User: The target is a DUF6081 family protein.

Target sequence: MNGSISFEISIRARTENTVPDDLYDGFVSLNLLDFSTGAALDFFAGNEKYASVYGILPFPGVEVPDSGQTKYFCIFTEEIDFKKREFNTYKIIYHRGKDEVVFLVNGKEVRKEANVPLKFNSFTVALGLMTEKDLSPEGSTSLHGQGIIGEWSPITITINE

Starting nanobody, numbered sequentially: QVQLQESGGGLVQAGGSLRLSCAASGSTRGIIFQGWYRQAPGKQRELLASITFLDITGYADSVKDRFTISRDNAKNTVYLQINSLKPEDTAVYYCNSLPFKKDDGFADYWGQGTQVTVSS

Predicted complex (target, then binder):
């Protein structure tokens, strides 16, 4: 059956004192996960760019393809049609039967992957944020005074047969 | 550069408990994934428990309901509570962290391990 499921959410990521060309200095995220298979689909939204992500996390009991590889995610960083410091609408479409994933930003297809080695038996939806940190046993703080404020709309999930 | 240091291992009688700690130091991007592994002599290293930056946890069937992973973000420390210990839990326990890299990859950091020995 060639059904599909889509996940759509609007995110506003507003960073302060971040390095402009470094997504990982501050981002907010939409994450779609299956812990039984390790499958993951994500959007990271940062200061001046966003990333679409698919991959397999090494959860307990998960076989990662090509045992011994250290690369678990395929990340594609982009800034096309990105509205800095404003809400952007992110959509992920998973086409069962085709093993195809489509990523859209503000209604525009920004990435399509066919024959991805992902298997979803279920979806856990998680929302998160991340900043760079200075780490010590006494605690952690922002590395250079950077900060991020994330805002998420309600998520819309659509199932098409 | 990030360093991971495990502690809390030792000799314990069967049925006992230990709390393992993994303290991180240095400077890094956010950590997407942290895990606890173990390796007994002559066996392959096994992933026991994991936690993501979203505080989502997972456990191997062999340790489910006996082991609990947790994290104290203020201390940048990950814990593994290991209860109802059996002689077959004897191993070196390692923590692992996968922080982001600037080039869209992940760094792969490991501690040097802490020995847990369970006597009957």
């Amino acid at each position: 059956m060639n059904g599909s499921i889509s996940f759509e959410i609007s995110i506003r990521a507003r960073t302060e004192n971040t390095v402009p060309d470094d997504l990982y200095d501050g981002f907010v995220s939409l994450n779609l996960l299956d812990f039984s298979t390790g499958a993951a689909l994500d959007f990271f939204a940062g200061n001046e760019k966003y990333a679409s992500v698919y991959g397999i996390l090494p959860f307990p009991g998960v076989e990662v393809p090509d045992s011994g590889q250290t690369k678990y995610f395929c990340i594609f960083t982009e800034e096309i049609d990105f509205k800095k410091r404003e809400f952007n609408t992110y959509k992920i479409i998973y086409h069962r039967g085709k093993d195809e994933v489509v990523f859209l930003v503000n209604g525009k297809e920004v990435r399509k992957e066919a024959n991805v080695p992902l298997k979803f038996n279920s979806f856990t939806v998680a929302l998160g944020l991340m900043t760079e940190k200075d780490l010590s046993p006494e605690g952690s703080t922002s590395l250079h005074g950077q900060g991020i404020i994330g805002e998420w709309s309600p998520i819309t999930i659509t199932i098409n047969e | 550069q990030v360093q991971l240091q495990e502690s809390g291992g030792g000799l314990v009688q069967a049925g006992g408990s230990l709390r393992l700690s993994c303290a991180a130091s240095g400077s890094t991007r956010g950590i997407i994934f942290q895990g606890w592994y173990r390796q007994a002599p002559g066996k392959q290293r096994e992933l026991l428990a994991s936690i993501t930056f979203l505080d989502i946890t997972g456990y191997a069937d062999s340790v489910k309901d006996r082991f609990t992973i947790s994290r104290d973000n203020a201390k940048n420390t990950v814990y593994l509570q290991i209860n109802s210990l059996k002689p077959e839990d004897t191993a070196v326990y390692y923590c692992n962290s996968l922080p982001f890299k600037k080039d869209d990859g992940f760094a792969d950091y490991w501690g040097q391990g802490t020995q847990v020995t369970v006597s009957s």

Model: All effects on binding are estimated from computed structures, without experimental testing.

User: Would T28S and R29K be worth keeping in the binder?

Model: Not especially; predicted binding barely changes, so the starting design remains the parent. In CDR1, Lys29 preserves the salt bridge to target Asp22 but rests against Asp134 instead of Tyr24. Ser28 gives up threonine's packing on target Leu135, and binder Gly26 loses its backbone hydrogen bond there.

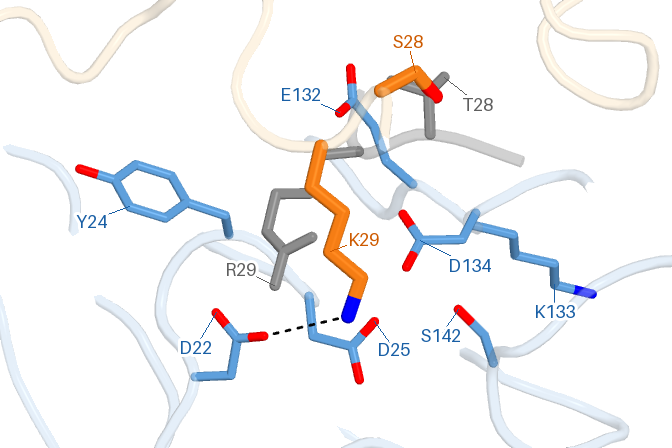
T28S and R29K near target Asp22, Tyr24 and Asp134, with old side chains gray, new ones orange and target residues blue. Here and below, any dashes link polar atoms that lie close in one sampled model; a bond that most other predictions lack is treated as absent in the text.

User: Explain what G30S with F106L does to binding.

Model: Modelled binding is about unchanged, and the parent stays. Ser30 adds a hydrogen bond to the target's Tyr24 backbone and packs against Met130, while the smaller Leu106 in CDR3 keeps target Phe73 but loses Ile75. Gain and loss may cancel.

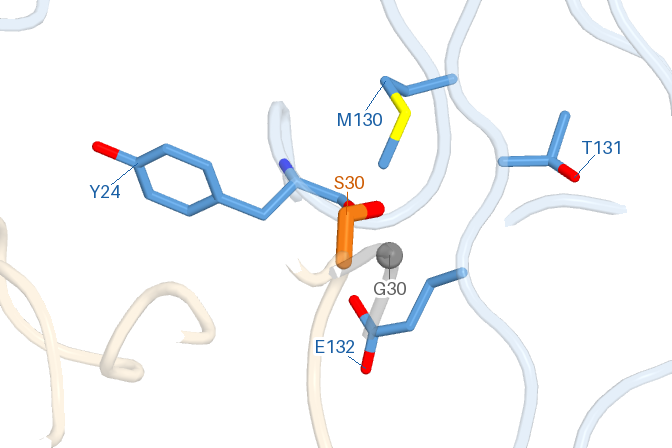
G30S beside target Tyr24 and Met130.

User: What would you anticipate from S50H with L98S?

Model: A large predicted decline, so both are dropped. In the parent, Ser50 in CDR2 grazes target Phe59 and Pro60, and Leu98 in CDR3 leans on target Tyr72. The candidate cannot be placed reliably, so crowding by histidine or lost hydrophobic packing are only guesses.

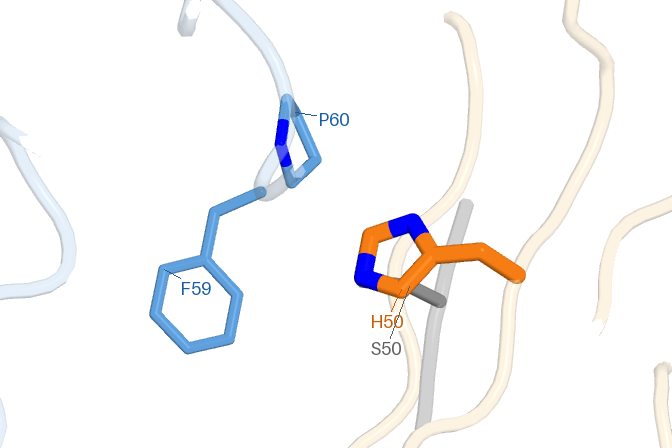
S50H with target Phe59 and Pro60.

User: Thinking about R29K with I32Y. Worth it?

Model: Probably, yes. A gain is predicted, and this candidate becomes the parent. Lys29 retains target Asp22 and Tyr24 and adds Glu132, while Tyr32 meets target Leu57 where isoleucine met Phe73. R29K brought no gain alongside T28S, which points toward the tyrosine without isolating it.

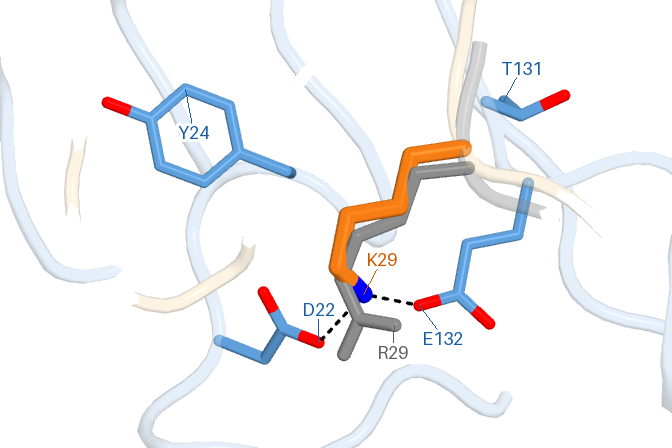
R29K among target Asp22, Tyr24 and Glu132.

User: What happens when the binder carries F33I and T52D?

Model: Binding is expected to stay level, so neither is kept. Ile33 covers target Pro58 and Phe59 as phenylalanine did, adding Leu57, and Asp52 sits against target Phe59 like threonine. Binder position 33 apparently needs no aromatic ring.

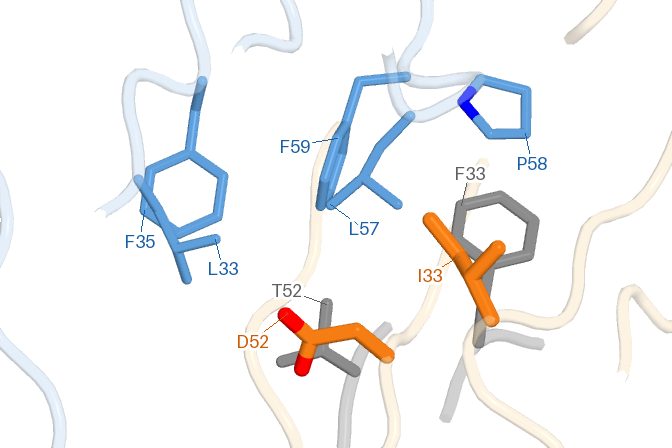
F33I and T52D by target Leu57, Pro58 and Phe59.

User: Do G26N and Y32F reduce the binder's hold?

Model: Yes, the predicted hold weakens, and the parent stands. Asn26, like glycine, only brushes target Leu135. Phe32 lacks tyrosine's hydroxyl but keeps target Leu57 and adds Phe44 and Phe73, so the contacts do not explain the decline.

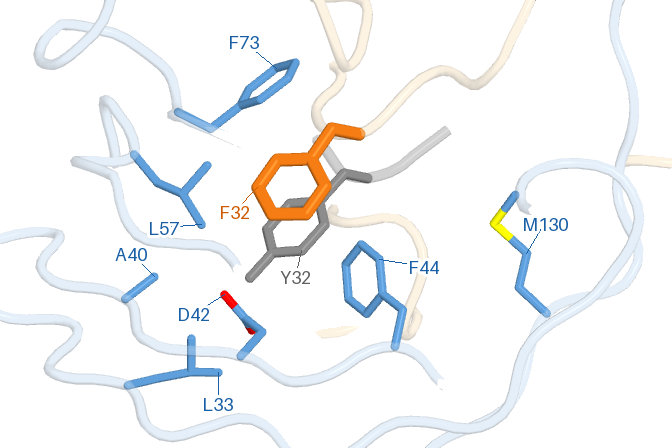
Y32F near target Asp42, Phe44, Leu57 and Phe73.

User: Would T28W and Y32L be worth adopting?

Model: Not especially; computed binding hardly moves, and neither is adopted. Despite its bulk, Trp28 merely skims target Lys133. Leu32 contacts target Phe73 instead of Leu57, and the whole binder shifts, making either substitution hard to judge.

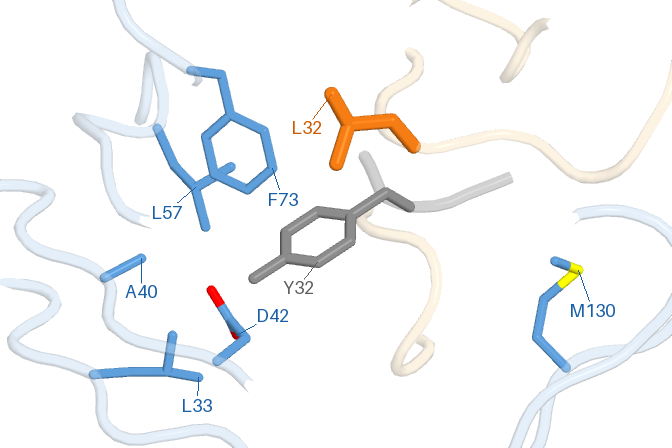
Y32L with target Leu57 and Phe73.

User: Explain the effect of F53Y with F100L.

Model: They enhance predicted binding, giving a new parent. In CDR2, Tyr53 keeps target Met130, adds Phe27 and Leu129, and hydrogen bonds to Ser29 and Asn31. In CDR3, Leu100 retains target Tyr24, Phe27 and Phe44, exchanging Met130 for Phe73 and Ile75. Tyrosine plausibly suits the polar rim of this hydrophobic patch and leucine its aromatic center, but either could drive the gain.

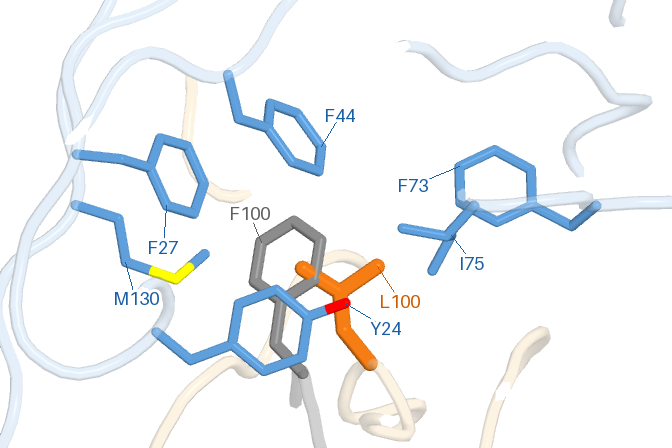
F100L amid target Tyr24, Phe27, Phe44 and Phe73.

User: What outcome would you expect from Y32F with L54F?

Model: A steep decline in modelled binding, so the parent stays. Its Tyr32 now hydrogen bonds to target Asp42, which Phe32 cannot do despite packing on the same residues. Phe54 extends beyond target Asn31 to Leu33 and Ala126. Both candidates containing Y32F decline, suggesting the hydroxyl matters, though Phe54 may contribute.

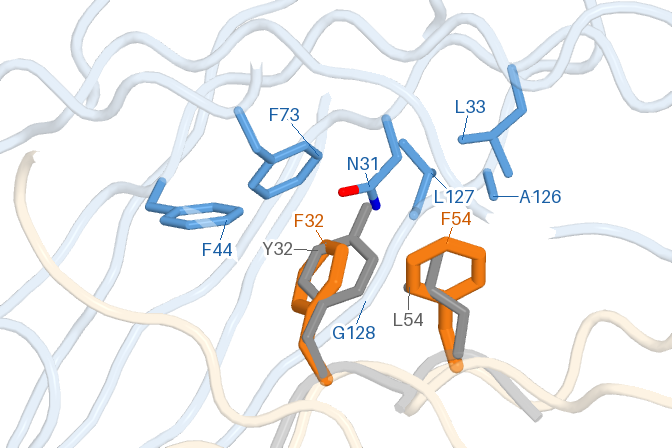
Y32F and L54F near target Asn31, Leu33, Phe44 and Phe73.

User: Considering I31R with F33L. Worth it?

Model: Not for binding; no real change is expected, and the parent remains. Arg31 turns a faint contact with target Glu132 into a salt bridge, and Leu33 adds target Leu57 to Pro58 and Phe59. However, CDR3 loses backbone hydrogen bonds to target Tyr24 and Phe73, perhaps offsetting this.

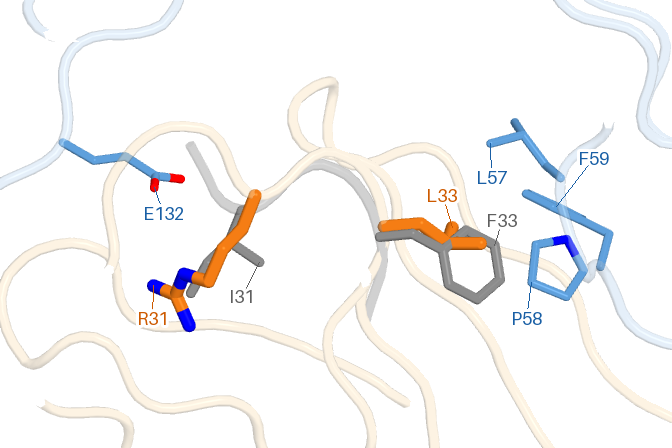
I31R and F33L with target Glu132, Leu57, Pro58 and Phe59.

User: What happens with F33L and G58A?

Model: Predicted binding improves, and both are carried forward. Leu33 keeps phenylalanine's partners, target Pro58 and Phe59. Ala58 brushes target Pro60, as glycine did, and also Phe35. Elsewhere, binder Thr28 gains a backbone hydrogen bond to target Asp134 while CDR3 sheds some contacts, so the cause is unclear.

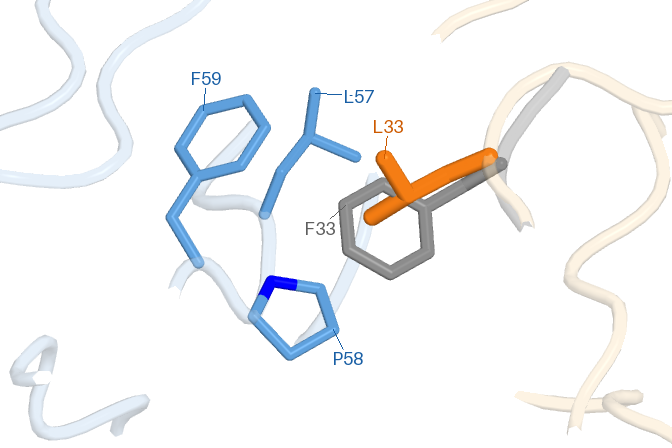
F33L against target Leu57, Pro58 and Phe59.

User: Do T52I and F106L loosen the hold?

Model: No, the modelled hold is much the same, and the parent is retained. Ile52 lies against target Phe59 just as threonine does. The parent's Phe106 only grazes target Gly68 and Lys71, so Leu106's lack of a lasting contact probably costs little.

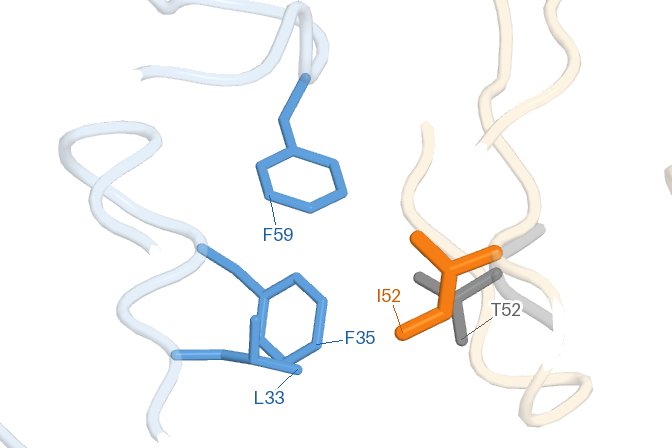
T52I near target Phe35 and Phe59.

User: Would L100K and K101M be worth keeping?

Model: Not especially; predicted binding barely differs, so both are set aside. Lys100 loses target Phe27 and Phe73, keeps Tyr24 and Phe44, and forms a salt bridge with Glu132. Its long carbon chain may partly replace leucine. Met101 settles against target Tyr24 and Ile75, which Lys101 only skimmed.

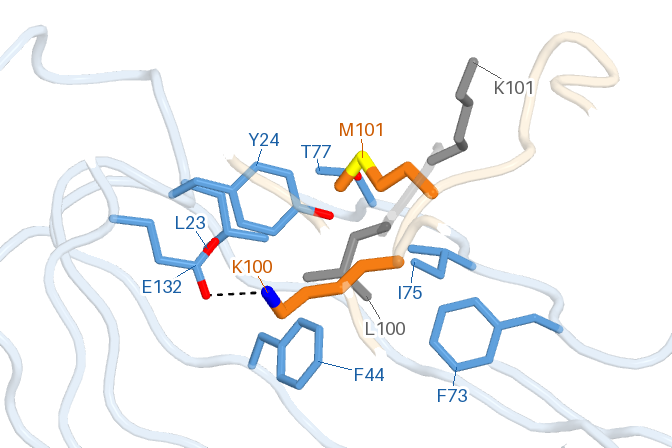
L100K and K101M among target Tyr24, Phe44, Ile75 and Glu132.

User: Explain what K101R and K102R do.

Model: They leave computed binding level, and the parent stays. Both lysines touch the target only lightly, as does Arg101. Arg102 hydrogen bonds to the backbone of target Thr70 and Phe73, but restraining such a flexible side chain may cancel the benefit.

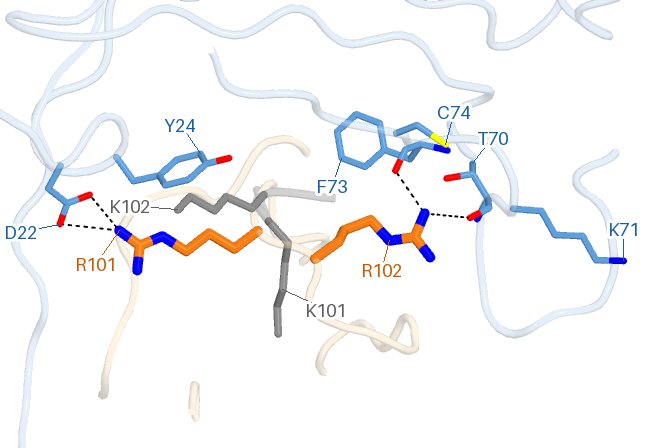
K101R and K102R near target Tyr24, Thr70 and Phe73, with the old binder laid onto the new pose.

User: What would you anticipate from Y32K with L100E?

Model: A large predicted drop, so neither is kept. Lys32 loses tyrosine's hydrogen bond to target Asp42 and its close packing on Phe44 and Leu57. Glu100 hydrogen bonds to target Tyr24 but abandons Phe27, Phe44 and Phe73. Together, these charged residues probably leave the hydrophobic patch poorly covered.

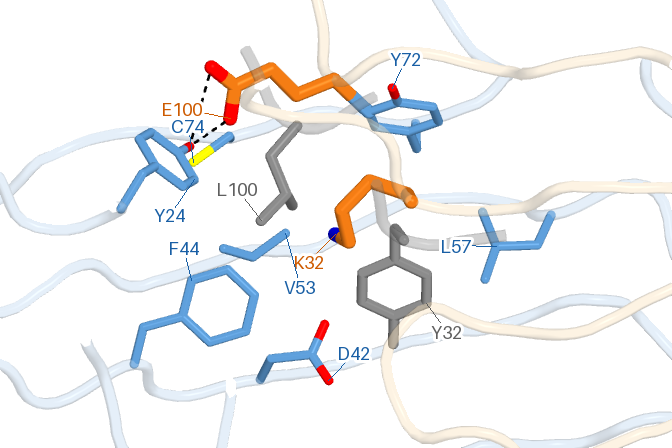
Y32K and L100E with target Tyr24, Asp42, Phe44 and Leu57.

User: Thinking about Y53F with P99I. Worthwhile?

Model: Not for binding; little change is expected, and the parent stands. Phe53 loses the hydrogen bonds to target Ser29 and Asn31 but stays on Phe27 and Met130, suggesting the ring matters more than the hydroxyl here. Ile99 gives up only proline's slight contact with target Phe73.

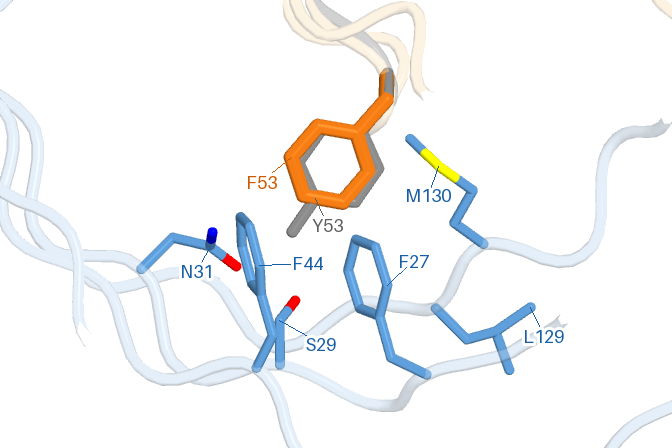
Y53F among target Phe27, Ser29, Asn31 and Met130.

User: What happens when the binder carries G26K and D103L?

Model: Predicted binding stays level, so neither is carried forward. Leu103 packs against target Phe73 and Ile75, where aspartate hardly reached. Lys26 loses glycine's backbone hydrogen bond with target Leu135, and neighboring bonds to Asp134 disappear, possibly balancing the new packing.

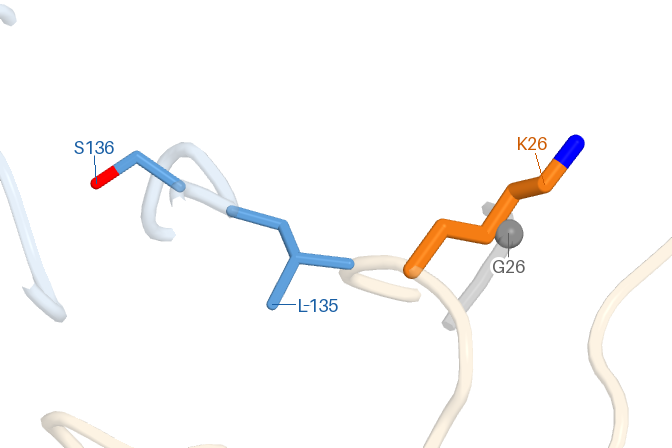
G26K beside target Leu135 and Ser136.

User: Which design is best overall, and what does this target want?

Model: The parent carrying R29K, I32Y, F33L, F53Y, G58A and F100L is predicted to bind far better than the start, with a confidently modelled interface.

Final sequence: QVQLQESGGGLVQAGGSLRLSCAASGSTKGIYLQGWYRQAPGKQRELLASITYLDITAYADSVKDRFTISRDNAKNTVYLQINSLKPEDTAVYYCNSLPLKKDDGFADYWGQGTQVTVSS

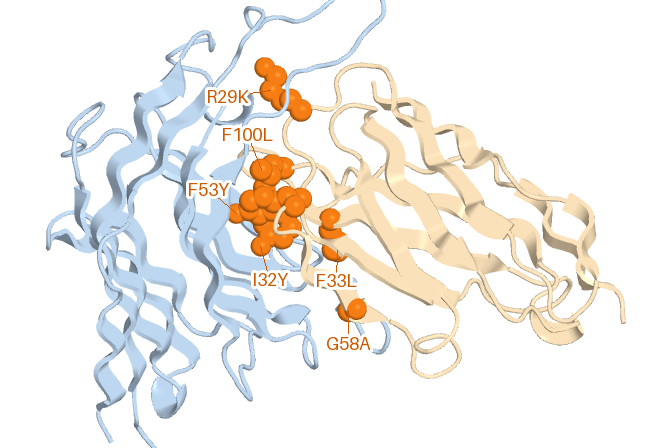
The final complex, with the target pale blue, the binder pale orange and substituted side chains as orange spheres.

The predictions favor covering the target's hydrophobic patch around Phe27, Phe44 and Phe73 with all three binder loops: leucine at 100, an aromatic ring at 53, and tyrosine at 32, whose hydroxyl reaches target Asp42. Hydrophobic binder residues at 33 and 47 suit the target's Pro58 and Phe59, as Leu98 suits target Tyr72. At the edge, a positive residue at 29 pairs with target Asp22, and CDR1 hydrogen bonds to target Asp134 and Leu135.

They disfavor phenylalanine at binder position 32, Y32K with L100E, and S50H with L98S, although leucine at 32 and lysine at 100 are tolerated in other pairings. Extra peripheral contacts often bring no predicted gain. Because every candidate pairs substitutions, these preferences for single positions remain inferences.